Side-chain swaps in a minibinder against an orphan protein

The target is an orphan protein from Pseudomonadota.

Target sequence: MNQLLNHLEVWKESKTKIFTCEGYRVNITGEFGDSKKSRYIDIDTDKLVARATLWESGELELEAIDIKSEENAIQKSVVTPALWQLDDELNWWLSEIVIY

Starting binder sequence: MSAAEEEAVRVAMRAILSAVQIALDRGEEVKESDVEEVEVEVEDEDGLTNIVTVKVRGREEPYVIKERLSSEEARQVLKYLREKGRKALDLDN

This is the structural model for those sequences.
Amino acid sequence: MNQLLNHLEVWKESKTKIFTCEGYRVNITGEFGDSKKSRYIDIDTDKLVARATLWESGELELEAIDIKSEENAIQKSVVTPALWQLDDELNWWLSEIVIY
Amino acid sequence: MSAAEEEAVRVAMRAILSAVQIALDRGEEVKESDVEEVEVEVEDEDGLTNIVTVKVRGREEPYVIKERLSSEEARQVLKYLREKGRKALDLDN
């Protein structure tokens, strides 16, 4: 498995205390795609359906939809070629979810 | 919102996100705001597979998402579909 894709799971595991404390439902997939592999993490909160999708290229989509309004609460597209950049973006995404 | 409705809405929203991912993999530009209609159906045979059809503005063919649900999710989605006569959630503008 690509180093970035594997790190998505490492990051998820590093945040288990937050997920448990908040009562979030969190799931991570295995790899998808043939030529360009991807994985995603889904986070369900009382208010949001959120997803972080990462491709092995380092492309990252950070999303959340408000279940009442059906509007985008979070929408960001970014490229994270290094692990520390991926951490920074995932940490930002989670912080936005937590404060929402 | 009832628990059944909430779970059906969450399933529909996840399918929209998956359709956007498929579009990106194909080199197609689809935004969540482009979605006109989401139709949700649970396969009768195993009762755990959702088939979600995502219709997008400006495209002739919809995106079809198959998603495996937990027993509890499937039960709630089926309850909602029965109450609504299998009518899709309308998530477009």

Every structure here is predicted, and every judgment about binding is drawn from those predictions, with nothing measured.

Problem: What happens when the binder's first helix takes two swaps, Arg14 to Met and Ser18 to Glu?

Solution: The variant ranks far worse, and the starting design remains the incumbent, or best so far. Arg14 forms a salt bridge with target Asp44, and Ser18 hydrogen bonds to target Arg51. With both replaced, the model cannot place the binder reliably. Losing the bridge is a plausible cause, though either swap could be responsible.

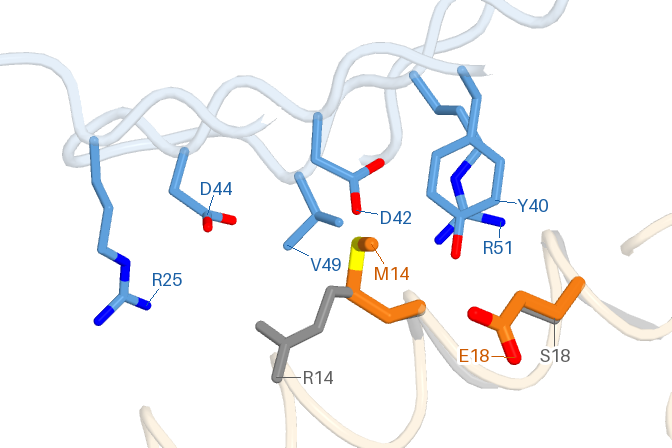
Arg14 to Met and Ser18 to Glu, overlaid on the earlier pose, with old side chains gray, new ones orange, and target residues including Asp44 and Arg51 blue. Only one of the repeated predictions is pictured each time, with dashes for its possible hydrogen bonds; the text counts only contacts that most of the models share.

Problem: How does the binder respond to Leu17 to Ala, on the same helix?

Solution: It comes out far behind in the prediction. Leu17 rests against target Arg51 and Ile65, and with alanine there no convincing complex forms. A lone methyl group probably cannot fill the space over these target strands.

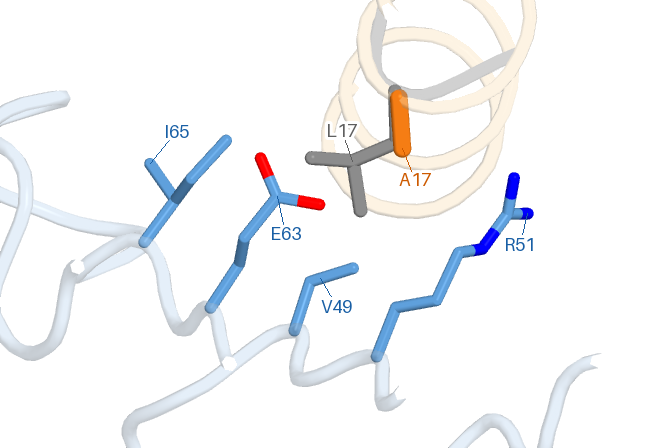
Leu17 to Ala, overlaid on the earlier pose near target Arg51 and Ile65.

Problem: What does Asp25 to Glu do farther along the binder's helix?

Solution: The ranking is essentially unchanged, so the incumbent stays. Either acid hydrogen bonds to target Trp55, suggesting that this contact tolerates a little extra length.

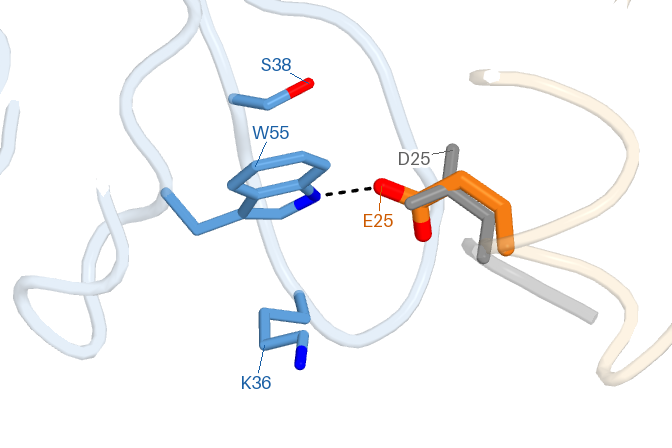
Asp25 to Glu beside target Lys36, Ser38 and Trp55.

Problem: How do Glu6 to Asp and Leu17 to Glu fare together in the binder?

Solution: This variant is much less likely to bind, by the model, and is dropped. In the incumbent, Glu6 lies against target Ile67 and Leu17 against target Arg51 and Ile65, but the variant has no dependable placement. Burying a charge at position 17 may be costly, although the shorter acid at 6 could contribute.

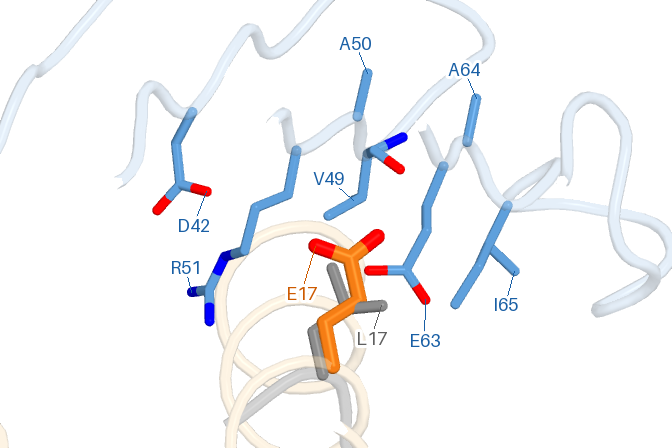
Leu17 to Glu, overlaid on the earlier pose near target Arg51, Glu63 and Ile65.

Problem: What about Met13 to Gly in the binder's helix, with Glu32 to Tyr in a loop?

Solution: The pair underperforms in silico and is set aside. Met13 covers target Val49, Ile65, Ile67 and Glu70, whereas glycine only grazes Ile65 and generally destabilizes helices. Tyr32 settles against target Ile65 and Asn72 and hydrogen bonds to the backbone of Glu70. Any benefit seems outweighed by the lost packing and the disappearance of salt bridges to target Arg25.

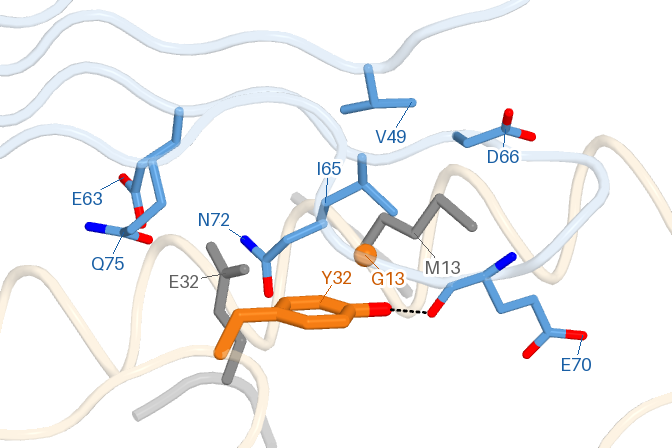
Met13 to Gly and Glu32 to Tyr, with target Val49, Ile65, Glu70 and Asn72.

Problem: Where does the binder land with Glu7 to Arg and Glu32 to Leu?

Solution: It ranks better and becomes the incumbent. Glu32 hydrogen bonds to target Asn72 but sits near the negative Glu63, while leucine makes close contact with target Ile65, Glu71 and Asn72. On the helix, Arg7 replaces a salt bridge to target Arg25 with a meeting of positive charges. Chemistry points to Leu32 as the helpful swap, though it is not tested alone.

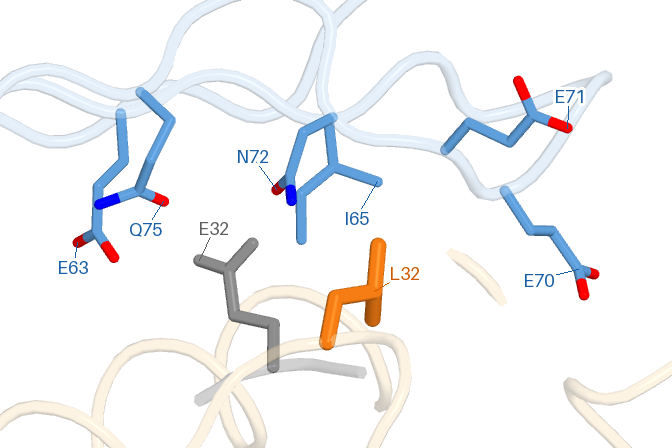
Glu32 to Leu among target Glu63, Ile65, Glu71 and Asn72.

Problem: What follows from Val9 to Thr and Leu17 to Arg in the binder's first helix?

Solution: The variant falls far behind in the prediction and is not kept. Thr9 hydrogen bonds to target Glu70, which valine hardly reaches. Arg17 trades leucine's packing for salt bridges to target Asp42 and Asp44, close to the positive Arg51. The binder shifts, and its Arg10 loses hold of target Asp44 and Val49. The new polar contacts apparently do not repay that disruption.

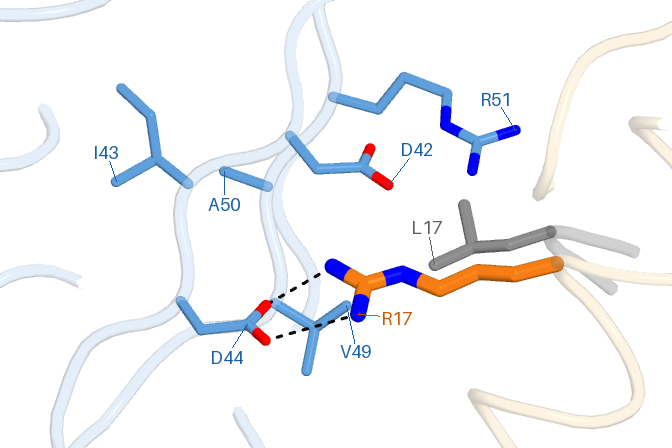
Leu17 to Arg near target Asp42, Asp44 and Arg51, with the old binder overlaid on the new pose.

Problem: How does the binder do with Arg10 to Met and Met13 to Leu?

Solution: It ranks worse, leaving the incumbent in place. Met10 still lies against target Val49 and Ile67, but cannot reproduce arginine's salt bridge to Asp44 or its hydrogen bonds to the target backbone at Thr45 and Asp46. Leu13 keeps target Val49 and Ile65 and exchanges Glu70 for Ile67. The missing polar network looks like the larger cost.

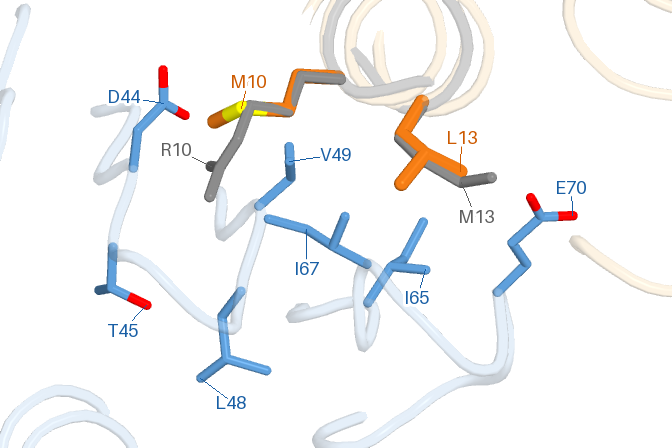
Arg10 to Met and Met13 to Leu, with target Asp44, Thr45, Val49 and Ile67.

Problem: What is the effect of the binder swap Arg7 to Ala alone?

Solution: The variant outperforms the incumbent in silico and replaces it. Arg7 sits near target Arg25, whereas alanine makes no lasting contact with the target. Relief of charge repulsion is the likely reason, showing how a swap can help without adding a contact.

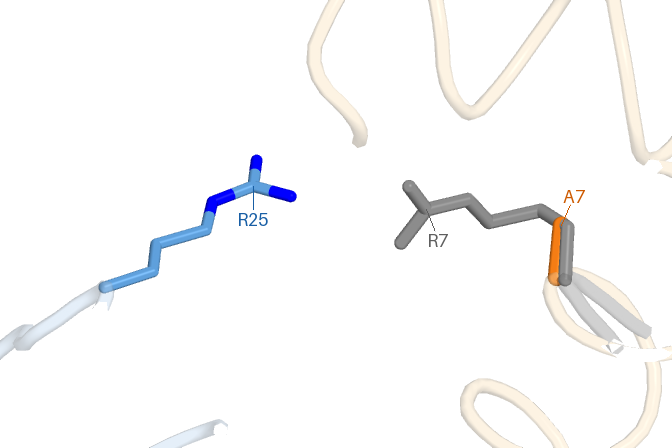
Arg7 to Ala next to target Arg25.

Problem: What if Met13 to Leu is paired with Val20 to Met on the binder's helix?

Solution: This combination comes out ahead in the prediction, and both swaps carry forward. Leu13 again exchanges target Glu70 for Ile67 while keeping Val49 and Ile65, a nonpolar patch that should suit leucine. Val20 only brushes target Glu63, and Met20 brushes Glu63 and Gln75. Neither swap can take sole credit, but the result suggests that Arg10 to Met caused the earlier setback.

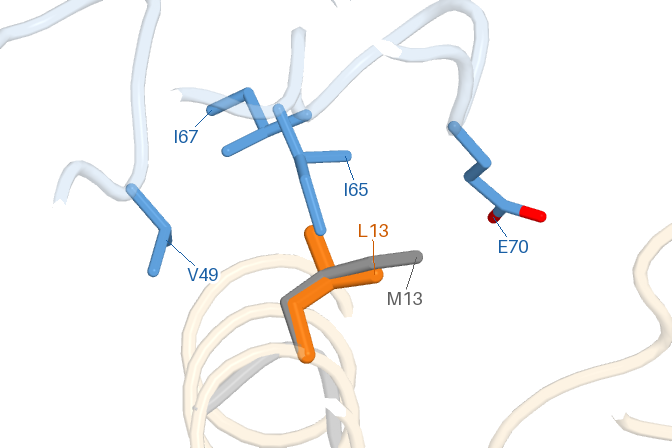
Met13 to Leu with target Val49, Ile65, Ile67 and Glu70.

Problem: How do Val9 to Trp and Leu32 to Thr affect the binder?

Solution: They make it far less likely to bind, by the model, and are discarded. Trp9 leans on target Ile67 and Glu70, which valine scarcely touches, and hydrogen bonds to the Ile67 backbone. Thr32 keeps target Ile65 and hydrogen bonds to Asn72, but loses Glu71. Binder Glu6 and Arg10 also give up contacts. Crowding by tryptophan, reduced nonpolar surface at 32, or both could explain the drop.

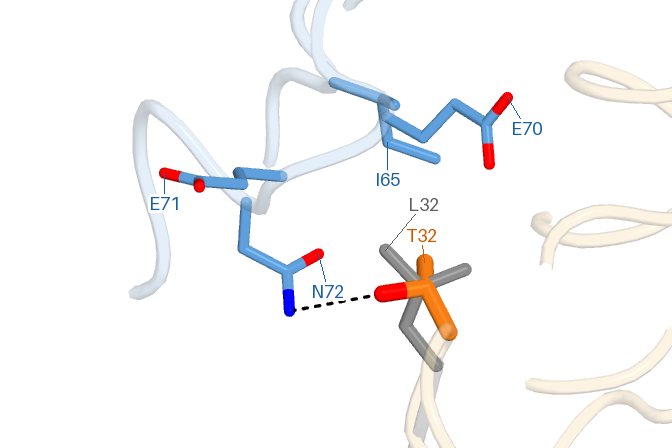
Leu32 to Thr beside target Ile65, Glu71 and Asn72.

Problem: What does the single binder swap Arg14 to Tyr do?

Solution: It ranks far worse, so arginine stays. Tyrosine lies across target Asp42, Asp44 and Val49, but the salt bridge to Asp44 is gone, and binder Arg10 loses its hydrogen bond to the backbone of target Leu48. This acidic patch appears to prefer a positive partner to an aromatic cover.

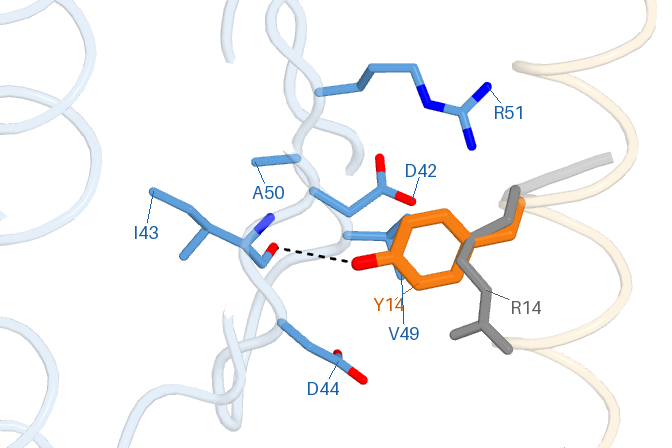
Arg14 to Tyr near target Asp42, Asp44 and Val49.

Problem: And Arg10 to Asp, one turn back along the binder's helix?

Solution: The variant underperforms badly in silico and is rejected. Arg10 ties together target Asp44, the neighboring backbone, Val49 and Ile67, while aspartate leaves the model without a trustworthy complex. It is probably too short for those contacts, and its charge would be expected to repel Asp44.

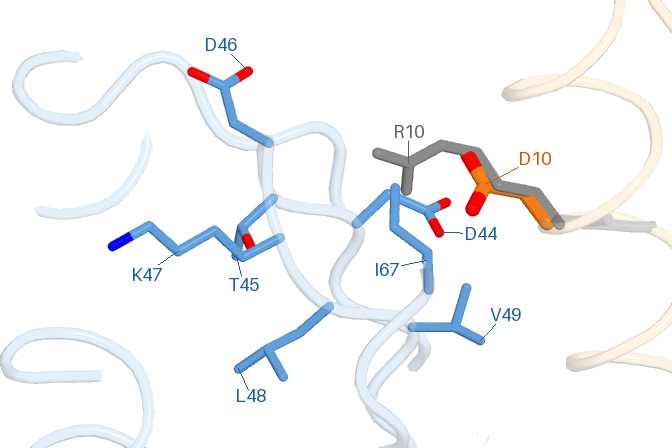
Arg10 to Asp, overlaid on the earlier pose near target Asp44, Thr45, Asp46 and Leu48.

Problem: What comes of Leu13 to Phe, with Leu78 to Val in the binder's second helix?

Solution: The prediction is about level, and neither swap is adopted. Phenylalanine retains leucine's contacts with target Val49, Ile65 and Ile67 and reaches Glu70, so the patch seems to have room for a ring. Neither residue at binder position 78 engages the target consistently.

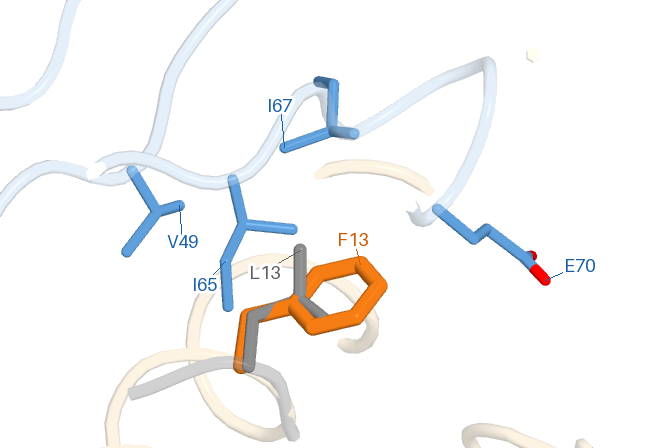
Leu13 to Phe with target Val49, Ile65, Ile67 and Glu70.

Problem: How does the binder fare with Leu24 to Lys in its first helix and Ala88 to Val in a strand?

Solution: It is more likely to bind, by the model, and takes over as the incumbent. Leu24 rests on target Trp55 and Glu61. Lysine's long chain preserves the Trp55 contact while its charged tip forms a salt bridge with Glu61. That is a plausible source of the gain, although Val88, which like alanine has no regular target contact, could act through the fold.

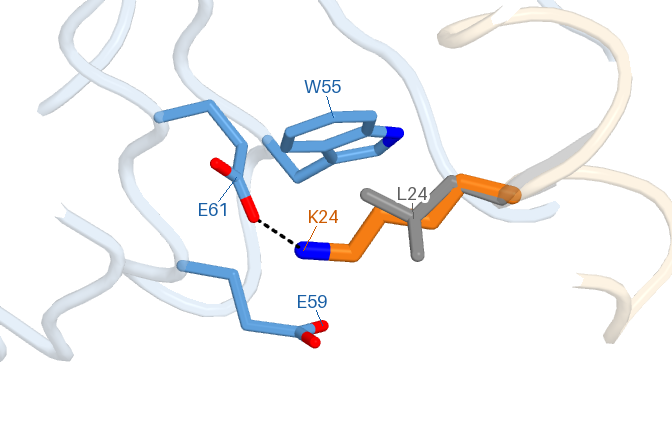
Leu24 to Lys beside target Trp55, Glu59 and Glu61.

Problem: What happens with Arg14 to Lys and Gln21 to Val in the binder?

Solution: The variant ranks about the same, and the incumbent holds. Lys14 keeps the salt bridge to target Asp44 and touches Val49, consistent with charge being what matters here. Val21 keeps glutamine's contact with target Thr53 but loses Trp55, while binder Lys24 gains a bridge to target Glu59. These changes may offset one another.

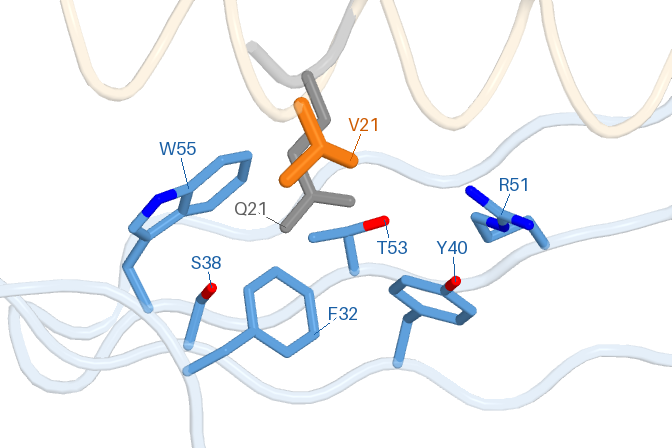
Gln21 to Val near target Tyr40, Thr53 and Trp55.

Problem: Where do Leu13 to Val and Lys24 to Glu leave the binder?

Solution: They put it behind in the prediction, and neither is kept. The shorter Val13 no longer reaches target Ile67. Glu24 still lies on target Trp55, but faces Glu59 and Glu61 with a like charge where lysine offered an opposite one. Binder Arg10 also loses its bridge to target Asp44, so both packing and charge may contribute.

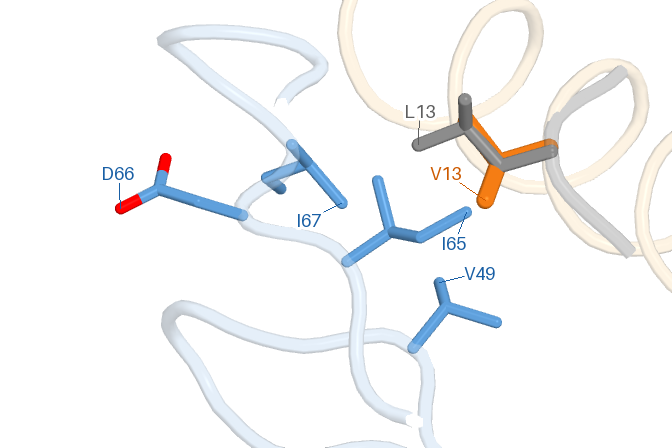
Leu13 to Val with target Val49, Ile65 and Ile67.

Problem: What results when the binder combines Leu13 to Phe with Leu32 to Asn?

Solution: It ranks far worse, and the incumbent stands. Phe13 again adds target Glu70 to leucine's contacts. Asn32 gives up packing against target Ile65, Glu71 and Asn72 for a hydrogen bond to the Glu70 backbone, and binder Met1 and Leu89 lose their contacts too. Since Phe13 appeared tolerable earlier, suspicion falls on the polar residue at 32.

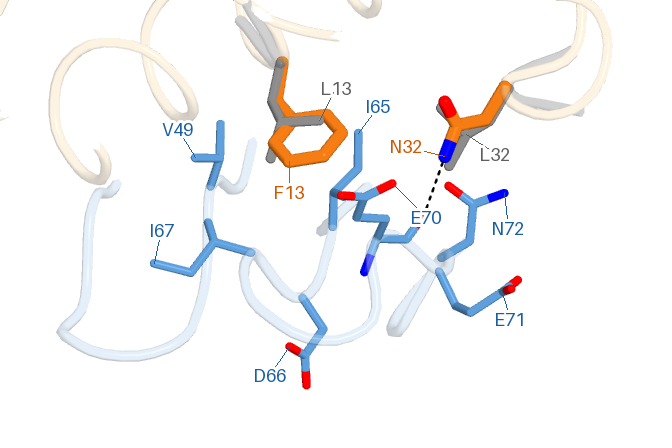
Leu13 to Phe and Leu32 to Asn, with target Ile65, Glu70, Glu71 and Asn72.

The best design overall ranks far better than the start and has a confidently predicted interface. Its net swaps are Glu7 to Ala, Met13 to Leu, Val20 to Met, Leu24 to Lys, Glu32 to Leu and Ala88 to Val.

Final binder sequence: MSAAEEAAVRVALRAILSAMQIAKDRGEEVKLSDVEEVEVEVEDEDGLTNIVTVKVRGREEPYVIKERLSSEEARQVLKYLREKGRKVLDLDN

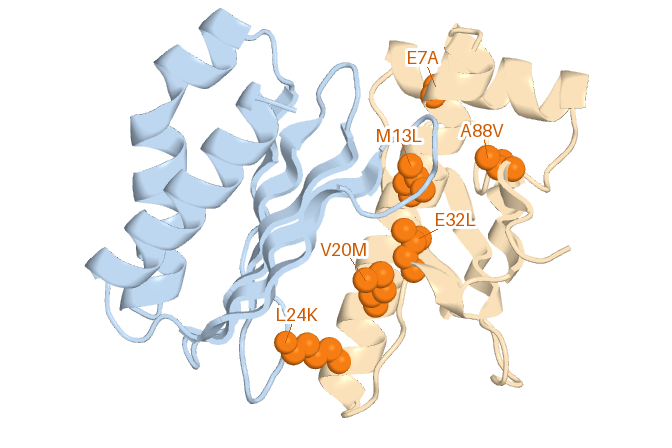
The final complex, with the target pale blue, the binder pale orange, and side chains that differ from the start as orange spheres.

The predictions favor a binder that covers target Val49, Ile65 and Ile67 with sizeable nonpolar side chains: leucine at binder positions 17 and 32, and leucine or phenylalanine at 13. Around that center they favor positive charges facing target acids. Binder Arg10 pairs with target Asp44 and the nearby backbone, arginine or lysine at 14 shares Asp44, and binder Lys24 lies along target Trp55 to reach Glu61. Binder Ser18 and either acid at 25 supply hydrogen bonds to target Arg51 and Trp55, respectively.

The predictions disfavor shrinking or charging binder position 17, removing the positive charge at 10 or 14, and placing arginine at 7 beside target Arg25. Less directly, since the evidence comes from paired swaps, they also argue against small residues at binder position 13, small polar ones at 32 and an acid at 24.